# Fitting a minibinder to a proline iminopeptidase

A lone tryptophan, with its broad indole ring, stood out among the residues lining the target site. It belonged to a secreted proline iminopeptidase from Christiangramia, and the prospective partner was a minibinder of 63 residues.

The target sequence: MSIDQFNISSLVFLFLSFFLIENSSAQQKEIFEYSDGKIAYQTFGKGFPVLIINGGPGMNSNGFASLAKMLSENNTTIIYDQRGTGKSKLKELNASNMTIDLMVEDIEVLRQELGFEQWIVLGQSFGGMLAYAYAAKYPERVNAMIQSHSGGMSLRNVGSFSIMNRLTEAENDSLVHYSAMMHTSPGNPRLAKKRAYFMAKAYLAGTEHENTVAERLLEVNRDLNSMIWGNMRSNNFDKTPEMREFQNKVLIIHGLQDVVPIEIAEFAHEVLSNSELLKIEDCGHYGWLDRPDVYLKKVKEFLKANSININP

The starting binder: MKKGMTPEEEHEYLMIIIRAYLEMPFMILEGGADYDIVDSLKNIFKGYNIEELKVVLEILQKL

Backbone model:
Amino acid sequence: MSIDQFNISSLVFLFLSFFLIENSSAQQKEIFEYSDGKIAYQTFGKGFPVLIINGGPGMNSNGFASLAKMLSENNTTIIYDQRGTGKSKLKELNASNMTIDLMVEDIEVLRQELGFEQWIVLGQSFGGMLAYAYAAKYPERVNAMIQSHSGGMSLRNVGSFSIMNRLTEAENDSLVHYSAMMHTSPGNPRLAKKRAYFMAKAYLAGTEHENTVAERLLEVNRDLNSMIWGNMRSNNFDKTPEMREFQNKVLIIHGLQDVVPIEIAEFAHEVLSNSELLKIEDCGHYGWLDRPDVYLKKVKEFLKANSININP
Amino acid sequence: MKKGMTPEEEHEYLMIIIRAYLEMPFMILEGGADYDIVDSLKNIFKGYNIEELKVVLEILQKL
């Protein structure tokens, strides 16, 4: 190979490597149109499909891309922006279009667009509640389910969630201080970041990921959040009867230091006849951040055991 | 509180702090609060006098 051919080959290789690296690291969202507007999603890896439903409500899926990547070794993992969030724009955005029932139908629209007959569904926090609603209406589409730090199958004990009990007195004082300052200086990004930082401490057992969770918490759309919770309250959200009849395998994962009380996970385990409950020590609301060693091992084992015909 | 606040300024200051405390026990899942409940309680307390607001704040601080 001449020096010129070597230099040209090296340039083409570097260009292709740069292109592949940029596309992989950017992981652009795919967007499609349907009757109510647009749904944006991302996929990672190859294998039996796993839908990952983010918490919130009123938050985009960006904060779950790292989890989706970590679970994509032998599965196709999918995240999507829930209606009204991120790049999933609605034609009309109002309280009548921000309902759990319509969010369930969005999941079916996504499944049909992607061409999957069934999938494993992982729901985290609010996403666990949405996963219960989905499994209640379309149990034949849910091969298995993972309830990760879940808000539960009903509004039972939602009033027992406690940020204040997870924080020291000094941390609570700081959270109150920045919340008050934000009310007097709305839109100040430094105050918003400070408030989010102290909130993040409540969602974690460790101290390594406070900024990551704080950035996640800044993504909340308060109006969308309120509309969804309002819909759930007005309809007395409760999927307990349907979940007593749900027969497919469910993994329930919960941190012992979670703002969501363990009793919600314990009740779900009592109701779900084919379920396993993993309680993780030194773990808050984000198990893959606080205890990746335990969380990822267990979830990957569950995915392997419940994926159909994923071997090449 | 700052020395020399008018009663109206003191009332507004207490309401700002009370709202911040109300958001904490009604915070739900990942950065939301039940703002319908928070707003309803805030509107009720807005009608309270300064001494009543101080009692509300004392109660909220002990939750």

Every effect on binding that we will discuss came from a calculation on a predicted structure, and none was measured. A script chose the replacements, and each mutant was compared with the incumbent, the best design up to that point.

## The binder's first helix and its loops

Let us begin with Y48F, which removed the hydroxyl from a tyrosine in a binder loop. The starting design could not be placed reliably on the target, so we cannot say what Y48 touched, if anything. The replacement was predicted to be neutral, and the incumbent stayed. The mutant's placement was just as uncertain.

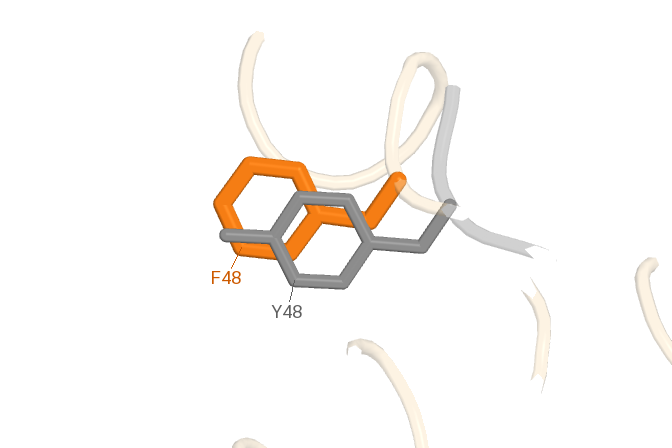
The binder's Y48F replacement, old side chain in gray and new in orange, with no target residue (blue in the close-ups) near enough to be drawn. These views use one predicted model apiece and draw its polar contacts as dashes; some don't hold up in repeat predictions, and the text doesn't count them.

Next came A20N, in the binder's first helix, where the alanine's partners were likewise unknown. Predicted affinity fell, and the alanine was kept. There were no dependable contacts to explain this, although asparagine is generally a much poorer helix former than alanine and may have unsettled the helix.

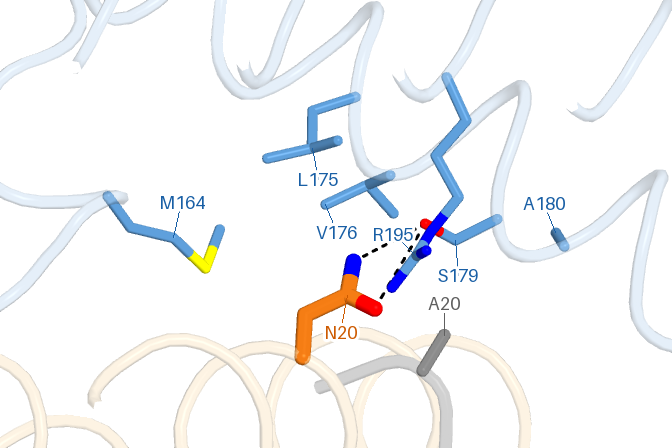
A20N on the binder, with target residues M164, L175, V176, S179, A180 and R195.

A33V put a branched side chain into the loop after that helix, in place of another alanine with no established contacts. The modelled interaction was about as strong as before. The extra bulk brought no definite binding position, and the valine was not retained.

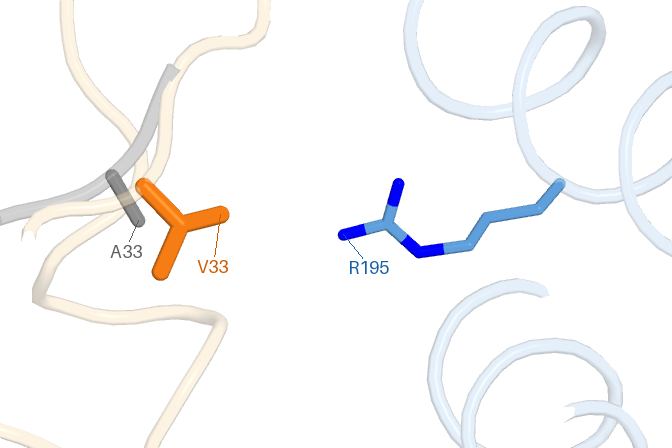
A33V on the binder, shown with the target's R195.

In the same loop, I28M exchanged an isoleucine, its partners still undefined, for a more flexible hydrophobic residue. This was predicted to be harmless, but it offered no advantage over the incumbent. With the complex still unresolved, the tie said little about which shape suited the position.

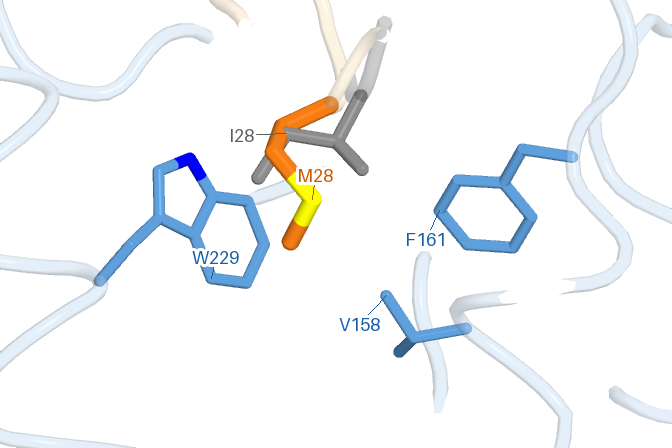
I28M on the binder, with V158, F161 and W229 of the target.

One residue earlier, M27N replaced a loop methionine, also without assignable contacts, with a short polar amide. The mutant was predicted to destabilize the complex and was set aside. Loss of hydrophobic surface was a possible cause, but no trustworthy geometry was available to support it.

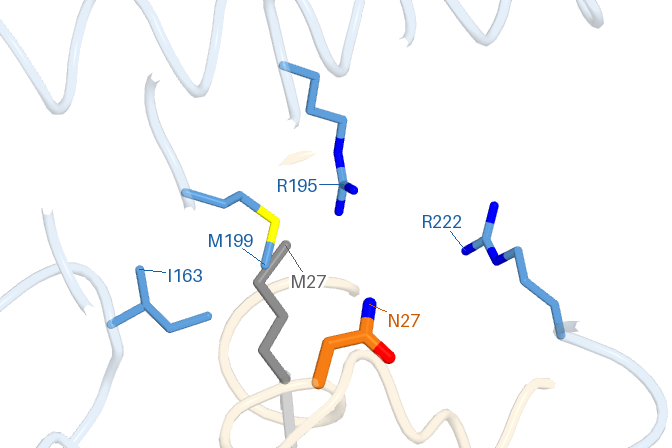
M27N on the binder, with target residues I163, R195, M199 and R222.

Back on the first helix, R19Q removed the positive charge of an arginine whose neighbours on the target were uncertain. Predicted affinity hardly moved, so the arginine remained. The glutamine left the binder's orientation as doubtful as before.

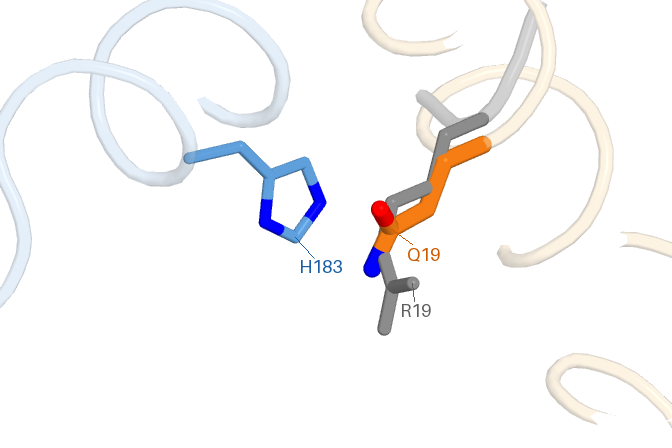
R19Q on the binder, shown with the target's H183.

G31A added a methyl group to a loop glycine, again one with no known partners. It was predicted to be deleterious, and the starting design remained the incumbent. Contacts could not tell us why. Glycine can adopt backbone angles that are costly for alanine, and the loop may have needed that freedom.

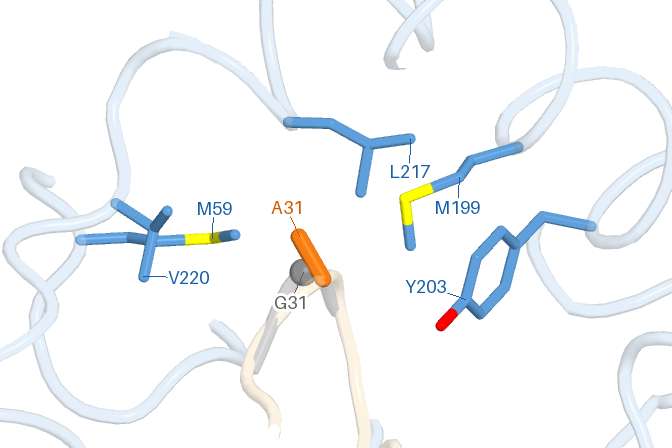
G31A on the binder, with M59, M199, Y203, L217 and V220 of the target.

## Along the binder's helices

P25I replaced the proline at the end of the first helix with isoleucine. Like the rest of the starting design, that proline had no contacts we could trust. The modelled interaction got stronger, and this mutant became the incumbent.

The binder now took up a definite position, in which I25 only grazed the target's F161 and M164. Such light contact seemed unlikely to be the whole explanation. Proline restricts the backbone and lacks the amide hydrogen used in helical hydrogen bonds, so its removal may have let the helix end and the adjoining loop settle into a better shape.

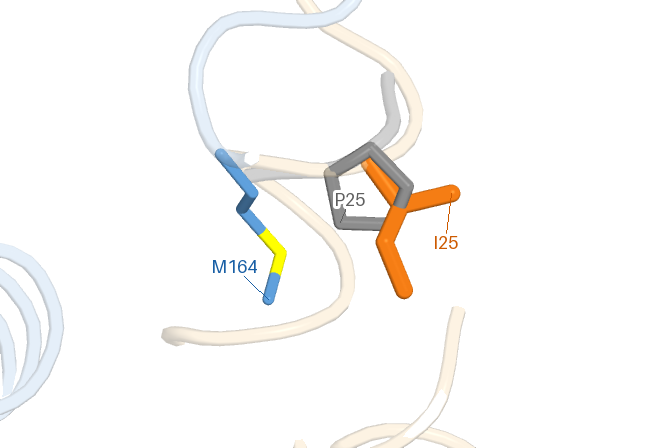
P25I on the binder, shown with the target's M164.

Next door, M24I changed a helical methionine that rested against the target's M164, L175 and V176. Predicted affinity rose sharply, and the replacement was carried forward alongside P25I.

The isoleucine kept those partners and also reached the target's I163. Elsewhere, the binder's A20 shifted its packing from V176 to A180 on the target, while the binder's E30 lost contact with the target's M59. Isoleucine is branched close to the backbone and has fewer conformations to give up than methionine, so it plausibly fitted this hydrophobic patch more snugly and at lower cost. A small repositioning of the helix may also have contributed.

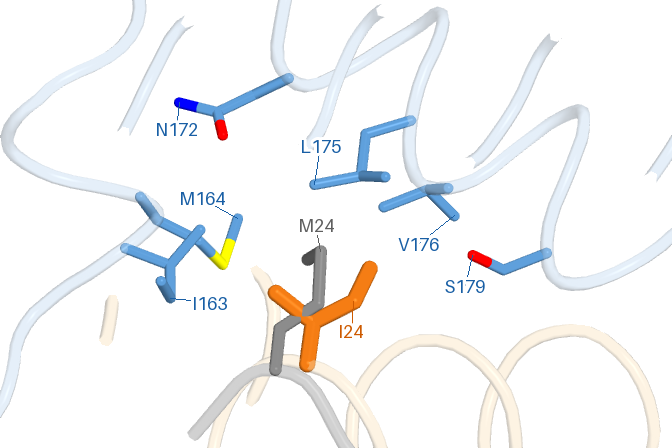
M24I on the binder, with target residues I163, M164, N172, L175, V176 and S179.

R19Q then came up again, this time in a binder carrying I24 and I25, where the arginine lay against the target's H183. The replacement was predicted to be beneficial, and it joined the incumbent.

The glutamine still leaned on H183, and the gains appeared further away. The binder's E30 recovered its contact with the target's M59, and D36, on the binder's second helix, formed a salt bridge with the target's R233. Perhaps the shorter, uncharged side chain allowed the whole binder to seat itself differently. Recall that this same replacement had been neutral in the starting design: its value apparently depended on the surrounding interface being in place.

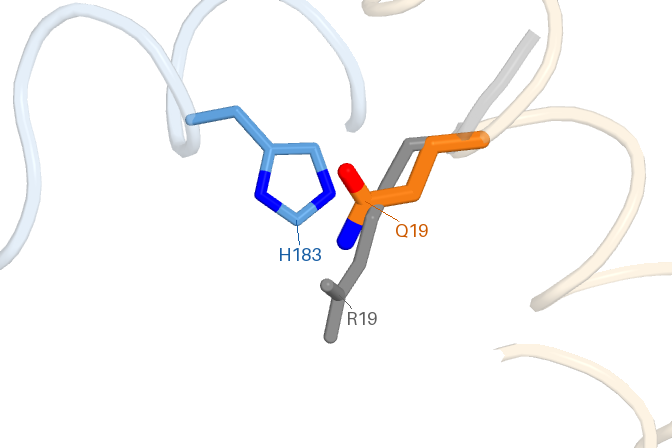
The binder's R19Q replacement, drawn with H183 of the target.

I17M, also on the first helix, altered an isoleucine that made only glancing contact with the target's V176 and A180. The predicted stability of the complex was essentially unchanged, and the isoleucine stayed. Methionine brushed the same residues just as lightly, which suggested a position at the rim of the interface, where extra reach bought little.

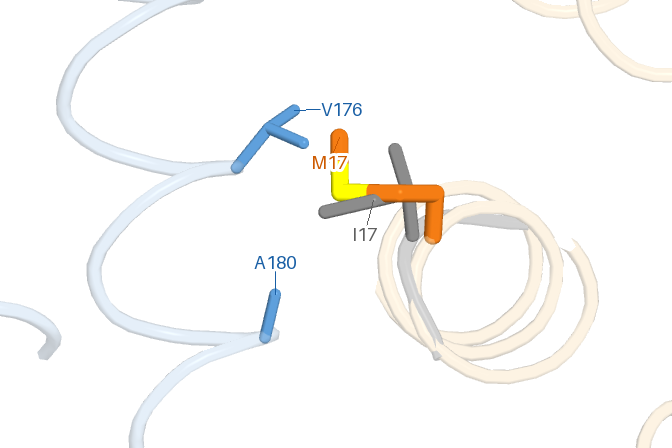
I17M on the binder, with the target's V176 and A180.

On the second helix, D39N neutralized an aspartate that had no persistent partner on the target. Predicted affinity held level, and the mutant was not adopted. The asparagine found no lasting partner either, so the charge at this position probably mattered little to the interface.

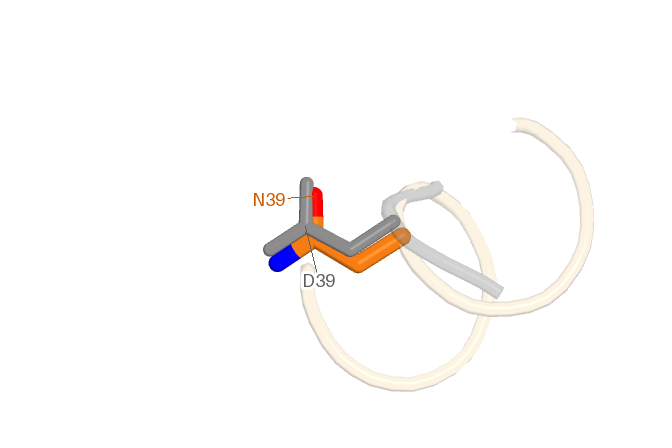
D39N on the binder, with no target residue close enough to appear.

## The loop between the helices

Now consider L29P. The binder's L29 nestled among the target's F126, G151, V260 and W229, the tryptophan we began with, while its backbone made a hydrogen bond to the target's Y203. With proline there, the modelled interaction got much weaker, and the incumbent stood.

Proline still touched W229 and picked up the target's F161, but the leucine's other contacts were gone, including the hydrogen bond. The binder's neighbouring E30 also stopped packing against Y203 and met the target's G55, S125 and H285, which did not make up the loss. Most likely, proline's compact ring could not fill the leucine's pocket, and its constrained backbone, with no amide hydrogen, could not preserve the loop's arrangement.

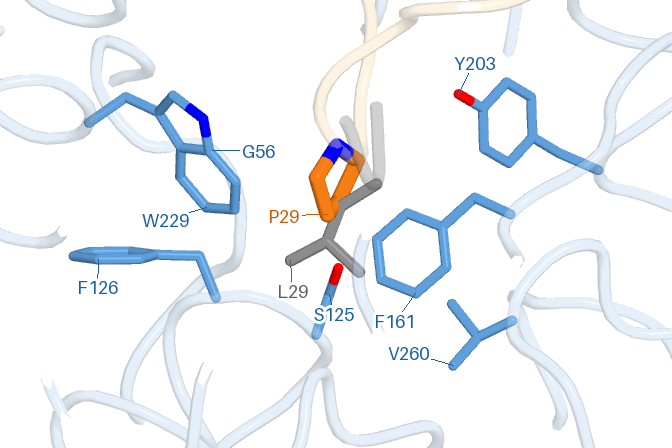
L29P on the binder, with target residues G56, S125, F126, F161, Y203, W229 and V260.

M27D introduced a negative charge in place of the loop methionine that, in this incumbent, lay against the target's I163 and M199. The replacement was predicted to be harmful, and methionine was retained.

The aspartate kept both neighbours and added a hydrogen bond to the target's Y203. The binder's E30 gained a backbone hydrogen bond to Y203 as well, along with a contact to the target's H285. But the binder's L29 lost its own bond to Y203 and its packing against F126 and G151, so the new polar contacts seemed to come at the expense of the leucine's fit. Since uncharged asparagine had also lowered predicted affinity here, albeit in the starting design, charge alone was an unlikely explanation. Both results fitted a preference for a longer, hydrophobic side chain.

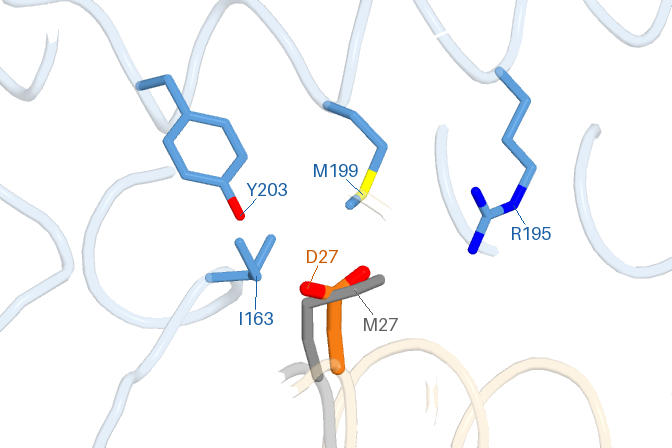
M27D on the binder, with I163, R195, M199 and Y203 of the target.

## The interface as a whole

The best design carried M24I, P25I and R19Q. Its predicted binding was far stronger than that of the starting design, and its interface was modelled with confidence.

Its sequence: MKKGMTPEEEHEYLMIIIQAYLEIIFMILEGGADYDIVDSLKNIFKGYNIEELKVVLEILQKL

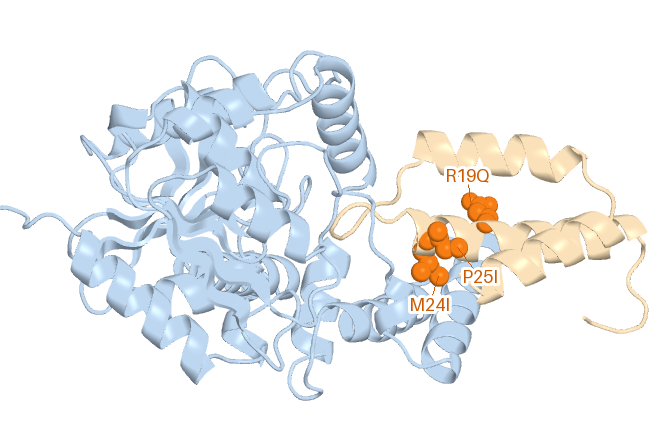
The whole final complex, with the target in pale blue, the binder in pale orange and the side chains that differ from the start as orange spheres.

So what did this target want from a binder? The predictions favored a hydrophobic core shared between helix and loop: isoleucine at binder position 24 against the target's I163, M164, L175 and V176, methionine at 27 against I163 and M199, and leucine at 29 in the pocket beside W229, with its backbone bonded to Y203. The binder's I28 also rested on W229, while its I16, A20 and Y21 extended the packing along the first helix. Isoleucine was preferred to proline at 25, and glutamine to arginine at 19 once I24 and I25 were present.

Polar contacts surrounded that core in the model, although no mutant tested them directly. The binder's E23 hydrogen-bonded to the target's H183, its E30 to Y286 and the backbone of G56, and its Y35 to R222, while its acidic D34 and D36 paired with R233.

The predictions argued against proline at binder positions 25 and 29 and short polar residues at 27. With less structural support, they also disfavored asparagine at 20 and alanine in place of glycine at 31. They favored keeping the hydrophobic side chains seated, even when a replacement offered new hydrogen bonds in exchange.